A tyrosine in a loop near the N-terminus of the target, the regulatory protein MerR from Deferribacterales, lies against the third and fourth helices of a 94-residue minibinder. The site also takes in the target's strands and its C-terminal helix.

Target sequence: MHKAKFYYKIGEVCEITGLKPSIIRFWEKEFRQLKPVKFGSNHRYYTKNHLKTLQQIKELLYTEKMTIEGAKRKLDEDNLWSKNLNPAEDNIISEVRSELEKILDILKH

Starting binder: SEAAAEANIDLLAQYLSEENKEAFKSAYMSFAYRFALYVDEIADLALEAFKPMIEVVEEKKGRKLSDEEFDEYFDALQGFMGFFKELKEEKLAQ

The predicted pose of the binder on its target:
Amino acid sequence: MHKAKFYYKIGEVCEITGLKPSIIRFWEKEFRQLKPVKFGSNHRYYTKNHLKTLQQIKELLYTEKMTIEGAKRKLDEDNLWSKNLNPAEDNIISEVRSELEKILDILKH
Amino acid sequence: SEAAAEANIDLLAQYLSEENKEAFKSAYMSFAYRFALYVDEIADLALEAFKPMIEVVEEKKGRKLSDEEFDEYFDALQGFMGFFKELKEEKLAQ
């Protein structure tokens, strides 16, 4: 069985998306949905969801020719729609956060 | 694999007492079994939670991890998520 891959460094993201690092960093500032997890100053990591969001932004800006503000609105609408269709997932996410906090608390003490 | 999960647990918990290490291992493994079906949906949260866990490790060490040390911890997290995915696949096959 080949290893599943869950997390990507910026160079891998660039290869997958065809985007330059400067474009990705600019979009991070513009789109709240693209907040990477940073470990110190030089360790940025992206998830599969960040890759999906990057591809969506590419399509909206480059193919659909939207402005940045238009793309922000479209992504907010899509996220709201998806959230309304999966309320059970929101409950699971809340439970996951709670359990991760308990695990972290054990580690602290 | 289960060994990959244990490696991640051992790295994170190395500074705990034996009693607290067992509690951490139990909670960490219980989490994986409980939420295995949602591994793809929770990957973002797992990465976010990893950051404060690393911060605790660094506090206990009294220093920041080197890039090489950090890569070891991160590779262990990837392995744990792979174990998580294996559990999902086992449950779906039943």

All structures here are computed, and every statement about binding comes from a prediction of the interface, with nothing measured. Each mutant is made from and compared with the baseline, the best design so far, which at first is the starting binder.

P52, in the binder's third helix, rests against L104 of the target's C-terminal helix. What does P52K do to binding?

Prediction: The mutant binds about as tightly as the baseline, which stays as it is. The lysine keeps the L104 contact and adds a salt bridge to target E101, while binder L47 loses touch with target Y45, and binder M53 with target I103. These losses, or the cost of drawing charged groups out of water, may cancel the value of the new pair.

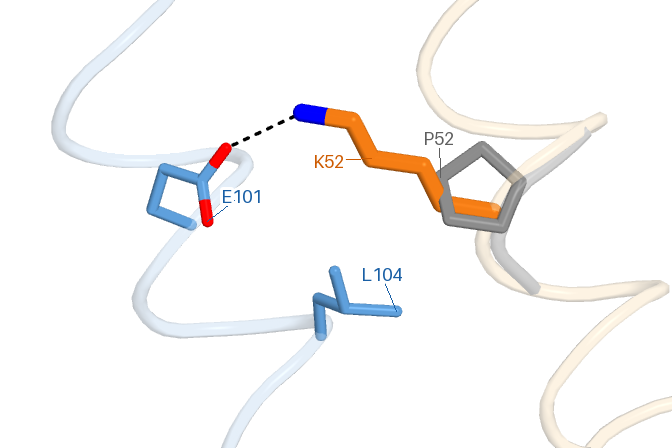
P52K beside target E101 and L104, with the old side chain in gray, the new one in orange and the target's residues in blue. Here and below, any dashes link polar atoms that lie close in one sampled model; some don't hold up in repeat predictions, and the text doesn't count them.

L77, in the binder's fourth helix, touches the target's loop tyrosine, Y7. How does L77W fare?

Prediction: No real change in affinity is expected, and leucine stays. Tryptophan meets the same tyrosine and finds no further partner, while a few contacts shift elsewhere. The position seems to have room for a larger ring without rewarding it.

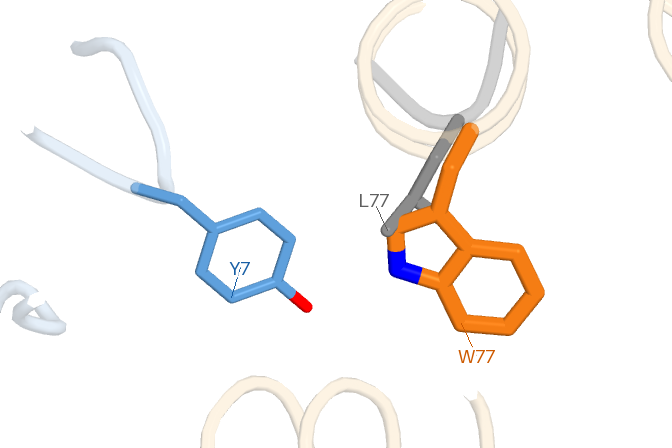
L77W next to target Y7.

Binder P52 still lies against target L104. What follows from P52D?

Prediction: Modelled binding is about the same, so proline is kept. Aspartate also touches L104. With proline, lysine and aspartate all performing alike, charge appears to matter little at this position.

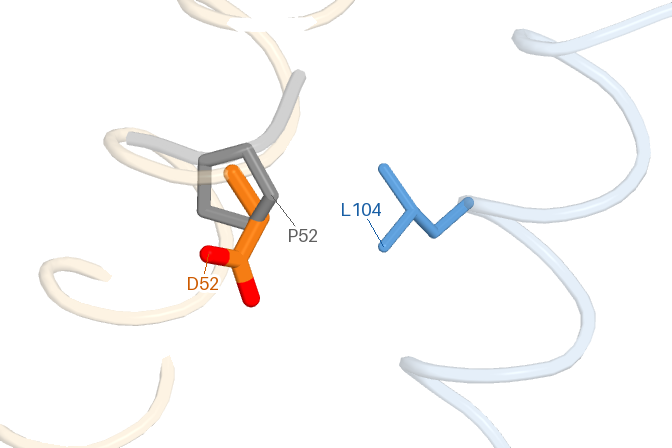
P52D with target L104.

F31, in the binder's second helix, spreads across target V96, E99, L100 and I103. What is the effect of F31R?

Prediction: This mutant is predicted to bind more weakly and is set aside. Arginine forms a salt bridge with target E99 and still touches I103, but it gives up V96 and L100 and brings its positive charge near target K102. A charge pair with a repulsive neighbour is probably a poor exchange for an aromatic ring covering the helix's hydrophobic face.

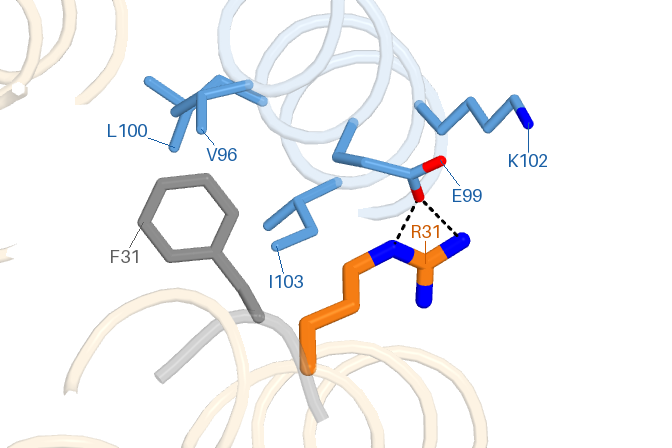
F31R among target V96, E99, L100, K102 and I103.

A46, in the binder's third helix, only grazes target Y7 and L100. How does A46Q compare with the baseline?

Prediction: A46Q is predicted to bind more tightly, and it becomes the baseline. Glutamine makes only glancing contact with the same residues, so the contacts do not explain the gain. One possibility is that a longer side chain occupies space that alanine leaves open between the target's loop and helix.

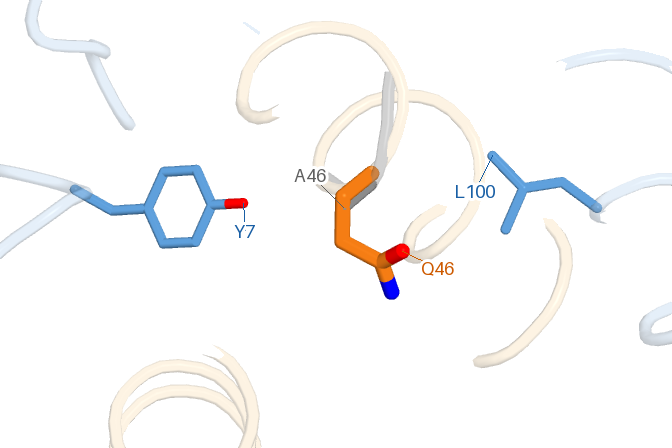
A46Q with target Y7 and L100.

K85, in the binder's fourth helix, leans on F6 of the target's N-terminal loop. What happens with K85N?

Prediction: Computed affinity holds level, and the baseline keeps its lysine. Asparagine maintains the F6 contact and also reaches target A4. Neither the length nor the charge of lysine seems essential here.

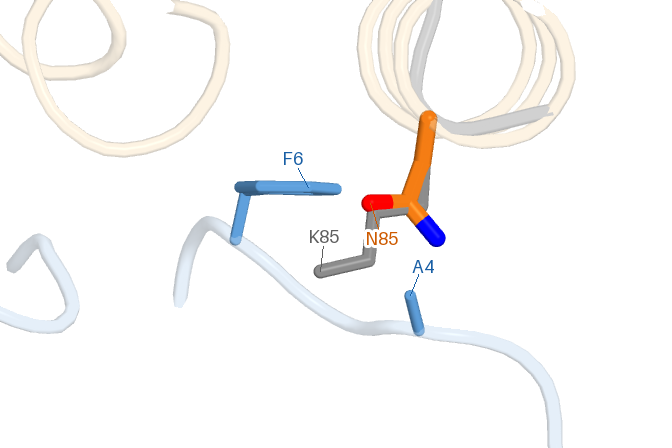
K85N near target A4 and F6.

F74, also in the binder's fourth helix, sits against target Y7 and Y45. What does F74M do?

Prediction: With methionine the design is predicted to bind more tightly, making A46Q/F74M the baseline. The new side chain touches the same tyrosines, so the reason can only be inferred. Methionine is flexible and largely nonpolar, and its sulfur interacts well with aromatic rings, so it may settle against them more comfortably than a rigid phenyl group.

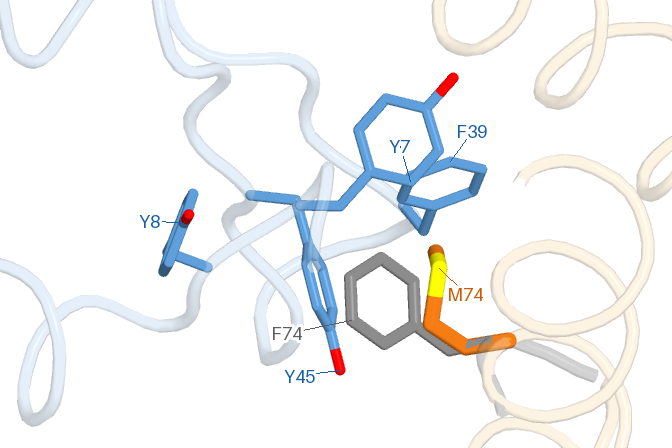
F74M among target Y7, Y8, F39 and Y45.

In this baseline, K51 of the binder's third helix lies along target strand residues V37, K38 and F39 and forms a hydrogen bond with the K38 backbone. How does K51I fare?

Prediction: The mutant is predicted to bind more weakly, so lysine remains. Isoleucine touches only target V37, and the hydrogen bond is gone. Lysine probably suits this strand because its long stem lies across the surface while its amine reaches the backbone, which a short, branched hydrocarbon cannot imitate. A new salt bridge from binder D40 to target K48 does not make up the difference.

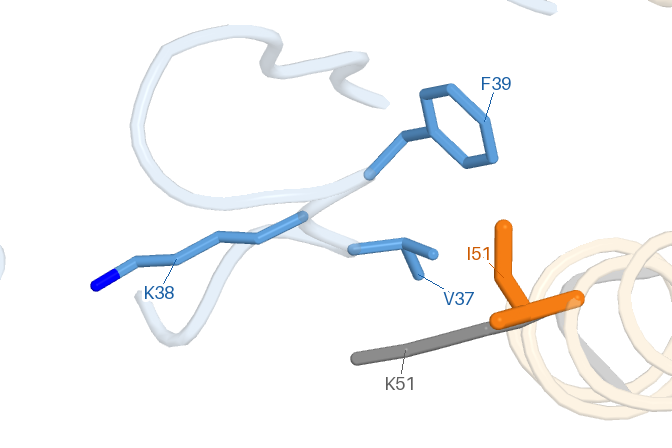
K51I beside target V37, K38 and F39.

F24, in the binder's second helix, covers I103, I106 and L107 near the target's C-terminus. What comes of F24L?

Prediction: Binding is expected to be much the same, and the mutation is not adopted. Of those partners, leucine retains only I106. Binder M53 picks up target I103 and the salt bridge from binder D40 to target K48 appears, so other residues may compensate for the missing ring.

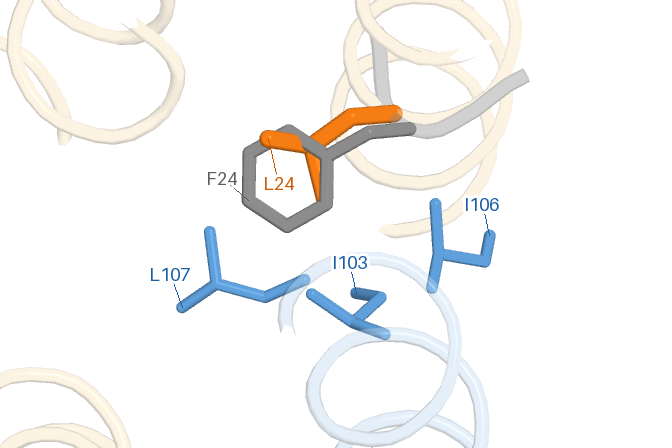
F24L with target I103, I106 and L107.

D44, in the binder's third helix, touches target T47 and N49 and forms hydrogen bonds with them. Does D44E alter binding?

Prediction: It makes no appreciable difference to predicted affinity, and aspartate stays. The longer glutamate still touches T47 but loses the hydrogen bonds. They may be worth little in competition with water, or the salt bridge that again forms between binder D40 and target K48 may offset their loss.

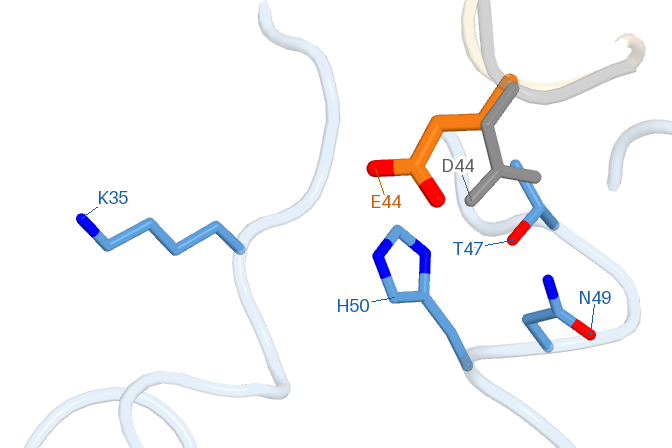
D44E near target K35, T47, N49 and H50.

Binder Q46 only brushes target Y7 and L100. What is the effect of Q46F?

Prediction: Mutant and baseline are modelled as binding about equally well, so glutamine is carried forward. Phenylalanine makes fuller contact with target L100, and binder A43 now meets target F6. Since an amide and an aromatic ring do about as well as each other, the advantage over alanine may come from size more than from particular chemistry.

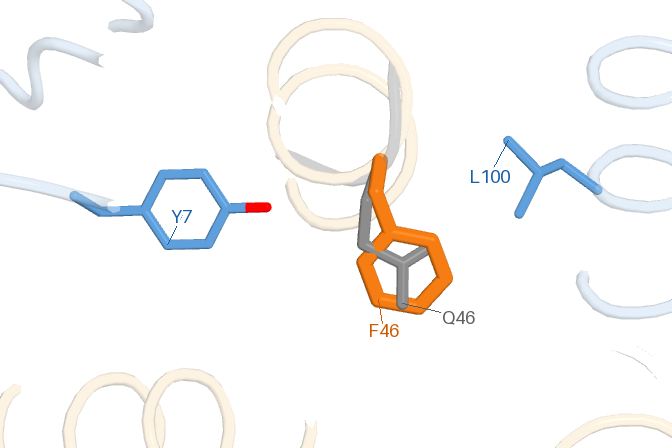
Q46F with target Y7 and L100.

Q78, in the binder's fourth helix, rests on target Y7 and forms hydrogen bonds with the backbone of F6 and Y7. What does Q78L do?

Prediction: Q78L is predicted to bind far more weakly and is dropped. Leucine still touches Y7, but its side chain cannot form hydrogen bonds. Those from the binder's A43 backbone to target Y7 and from binder D44 to target N49 vanish too. The glutamine probably holds the target loop in place, satisfying backbone polar groups that leucine would cover without pairing.

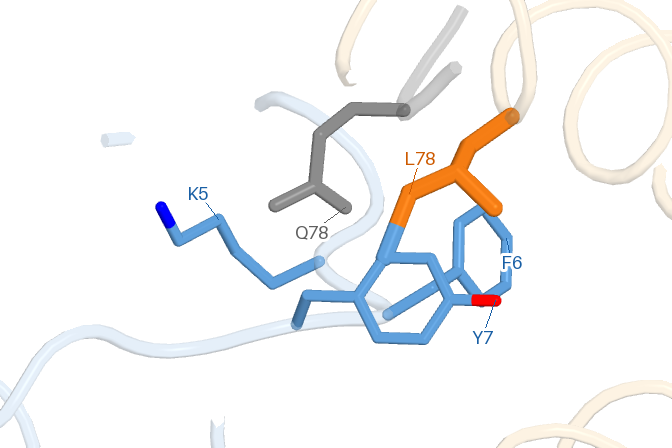
Q78L beside target K5, F6 and Y7.

L47, in the binder's third helix, nestles among target Y7, V37, F39 and Y45. How does L47F compare?

Prediction: The design is predicted to bind much more weakly with phenylalanine, and leucine is retained. The ring keeps all of leucine's partners and adds target T47, so lost contacts are not the explanation. More likely the pocket fits leucine closely and a larger, rigid side chain crowds it. Touching more residues need not mean fitting better.

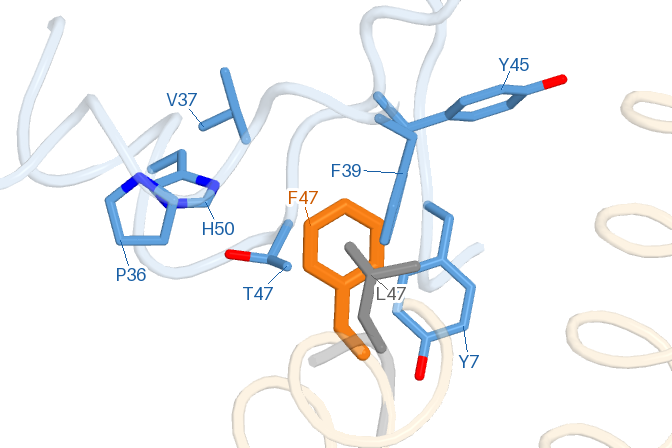
L47F among target Y7, V37, F39, Y45 and T47.

Binder M74 lies against target Y7 and Y45. What follows from M74E?

Prediction: Methionine stays, because the mutant is predicted to bind far more weakly. Glutamate still touches both tyrosines and forms hydrogen bonds to Y7 through its side chain and backbone, while binder A43 loses its contact and backbone hydrogen bond with Y7. Burying a carboxylate in a site that accepts phenylalanine and favors methionine probably costs more than the new bonds return.

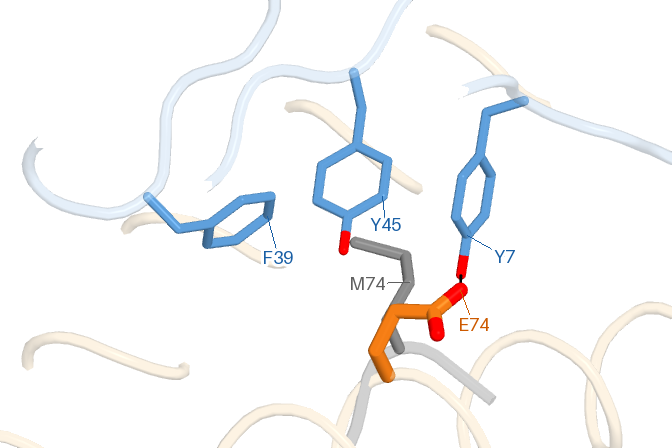
M74E with target Y7, F39 and Y45.

A27, in the binder's second helix, scarcely reaches target I103 and I106. What happens with A27D?

Prediction: Expected binding is essentially unchanged, as is the baseline. Aspartate makes fuller contact with I106. This position probably lies at the rim of the interface, where a charge can remain in water.

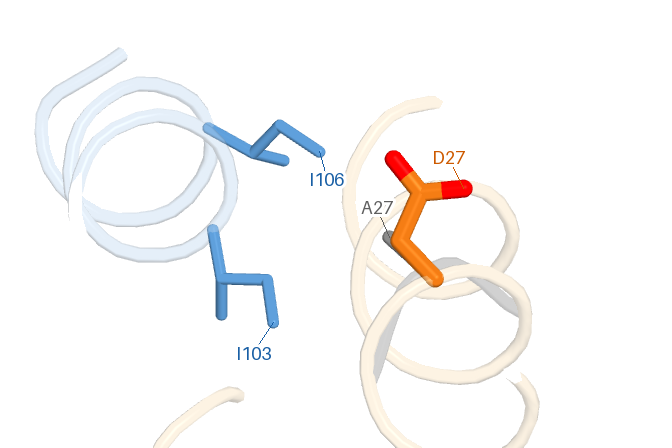
A27D near target I103 and I106.

F35, in the binder's second helix, contacts target I92, E95, V96 and E99. How does F35L fare?

Prediction: Computed affinity is on a par with the baseline, which keeps phenylalanine. Leucine no longer reaches I92 and only skims the others. The ring may contribute little because part of the surface it covers consists of glutamates, which offer limited hydrophobic reward.

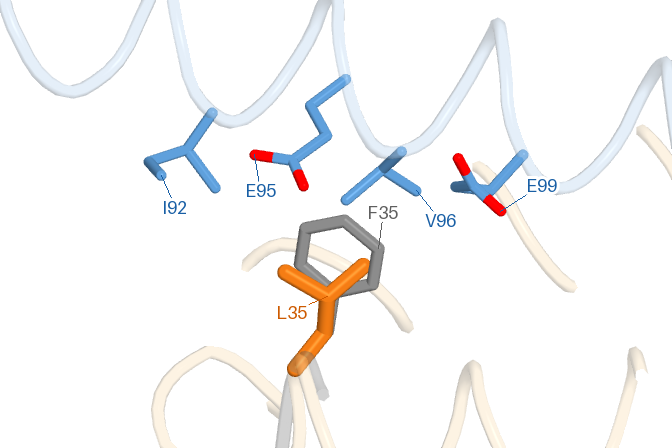
F35L beside target I92, E95, V96 and E99.

Binder F24 still spans target I103, I106 and L107. What is the effect of F24V?

Prediction: The mutant is predicted to bind about as tightly as the baseline and is not carried forward. Valine keeps I106 and L107 but loses I103, as does binder F31. Nearby, binder L12 meets target L107, binder Y15 forms a hydrogen bond with the L107 backbone, and binder A23 touches target I106. As with leucine, neighbours seem able to cover for a smaller hydrophobic residue.

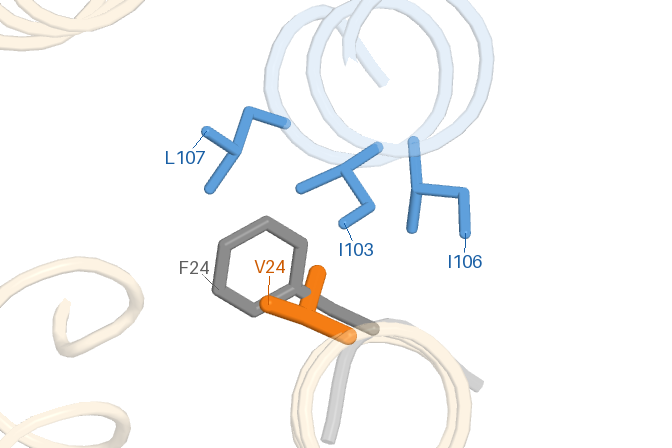
F24V with target I103, I106 and L107.

The best design overall is A46Q/F74M. It is predicted to bind far more tightly than the starting binder, and its interface is modelled with confidence.

Final binder: SEAAAEANIDLLAQYLSEENKEAFKSAYMSFAYRFALYVDEIADLQLEAFKPMIEVVEEKKGRKLSDEEFDEYMDALQGFMGFFKELKEEKLAQ

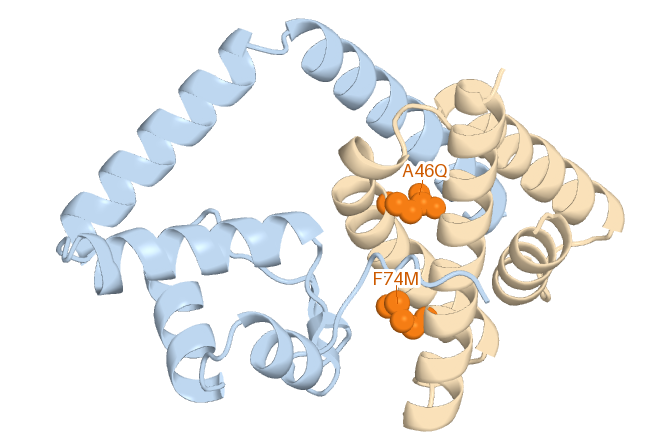
The whole final complex, with the target in pale blue, the binder in pale orange and the side chains changed by A46Q/F74M as orange spheres.

The predictions favor a binder that fits closely around target Y7 and the strand residues V37, F39 and Y45. On the binder, that means leucine over a bulkier ring at position 47, and methionine at 74, where phenylalanine does less well and glutamate is strongly disfavored. Position 46 appears to benefit from something larger than alanine, with glutamine and phenylalanine serving alike. Side chains that form hydrogen bonds with the target's backbone, Q78 at the loop and K51 at the strand, are favored over nonpolar replacements. Against the target's C-terminal helix, the predictions favor hydrophobic cover of V96, L100 and I103, as binder F31 provides.

Binder positions 24, 27, 35, 44, 52, 77 and 85 tolerate the single mutations tried, with no clear predicted gain. The changes to avoid, as far as the models show, are putting a charge into the nonpolar contacts at 31 or 74, crowding the pocket at 47, and removing the hydrogen bonds that 51 and 78 make to the target's backbone.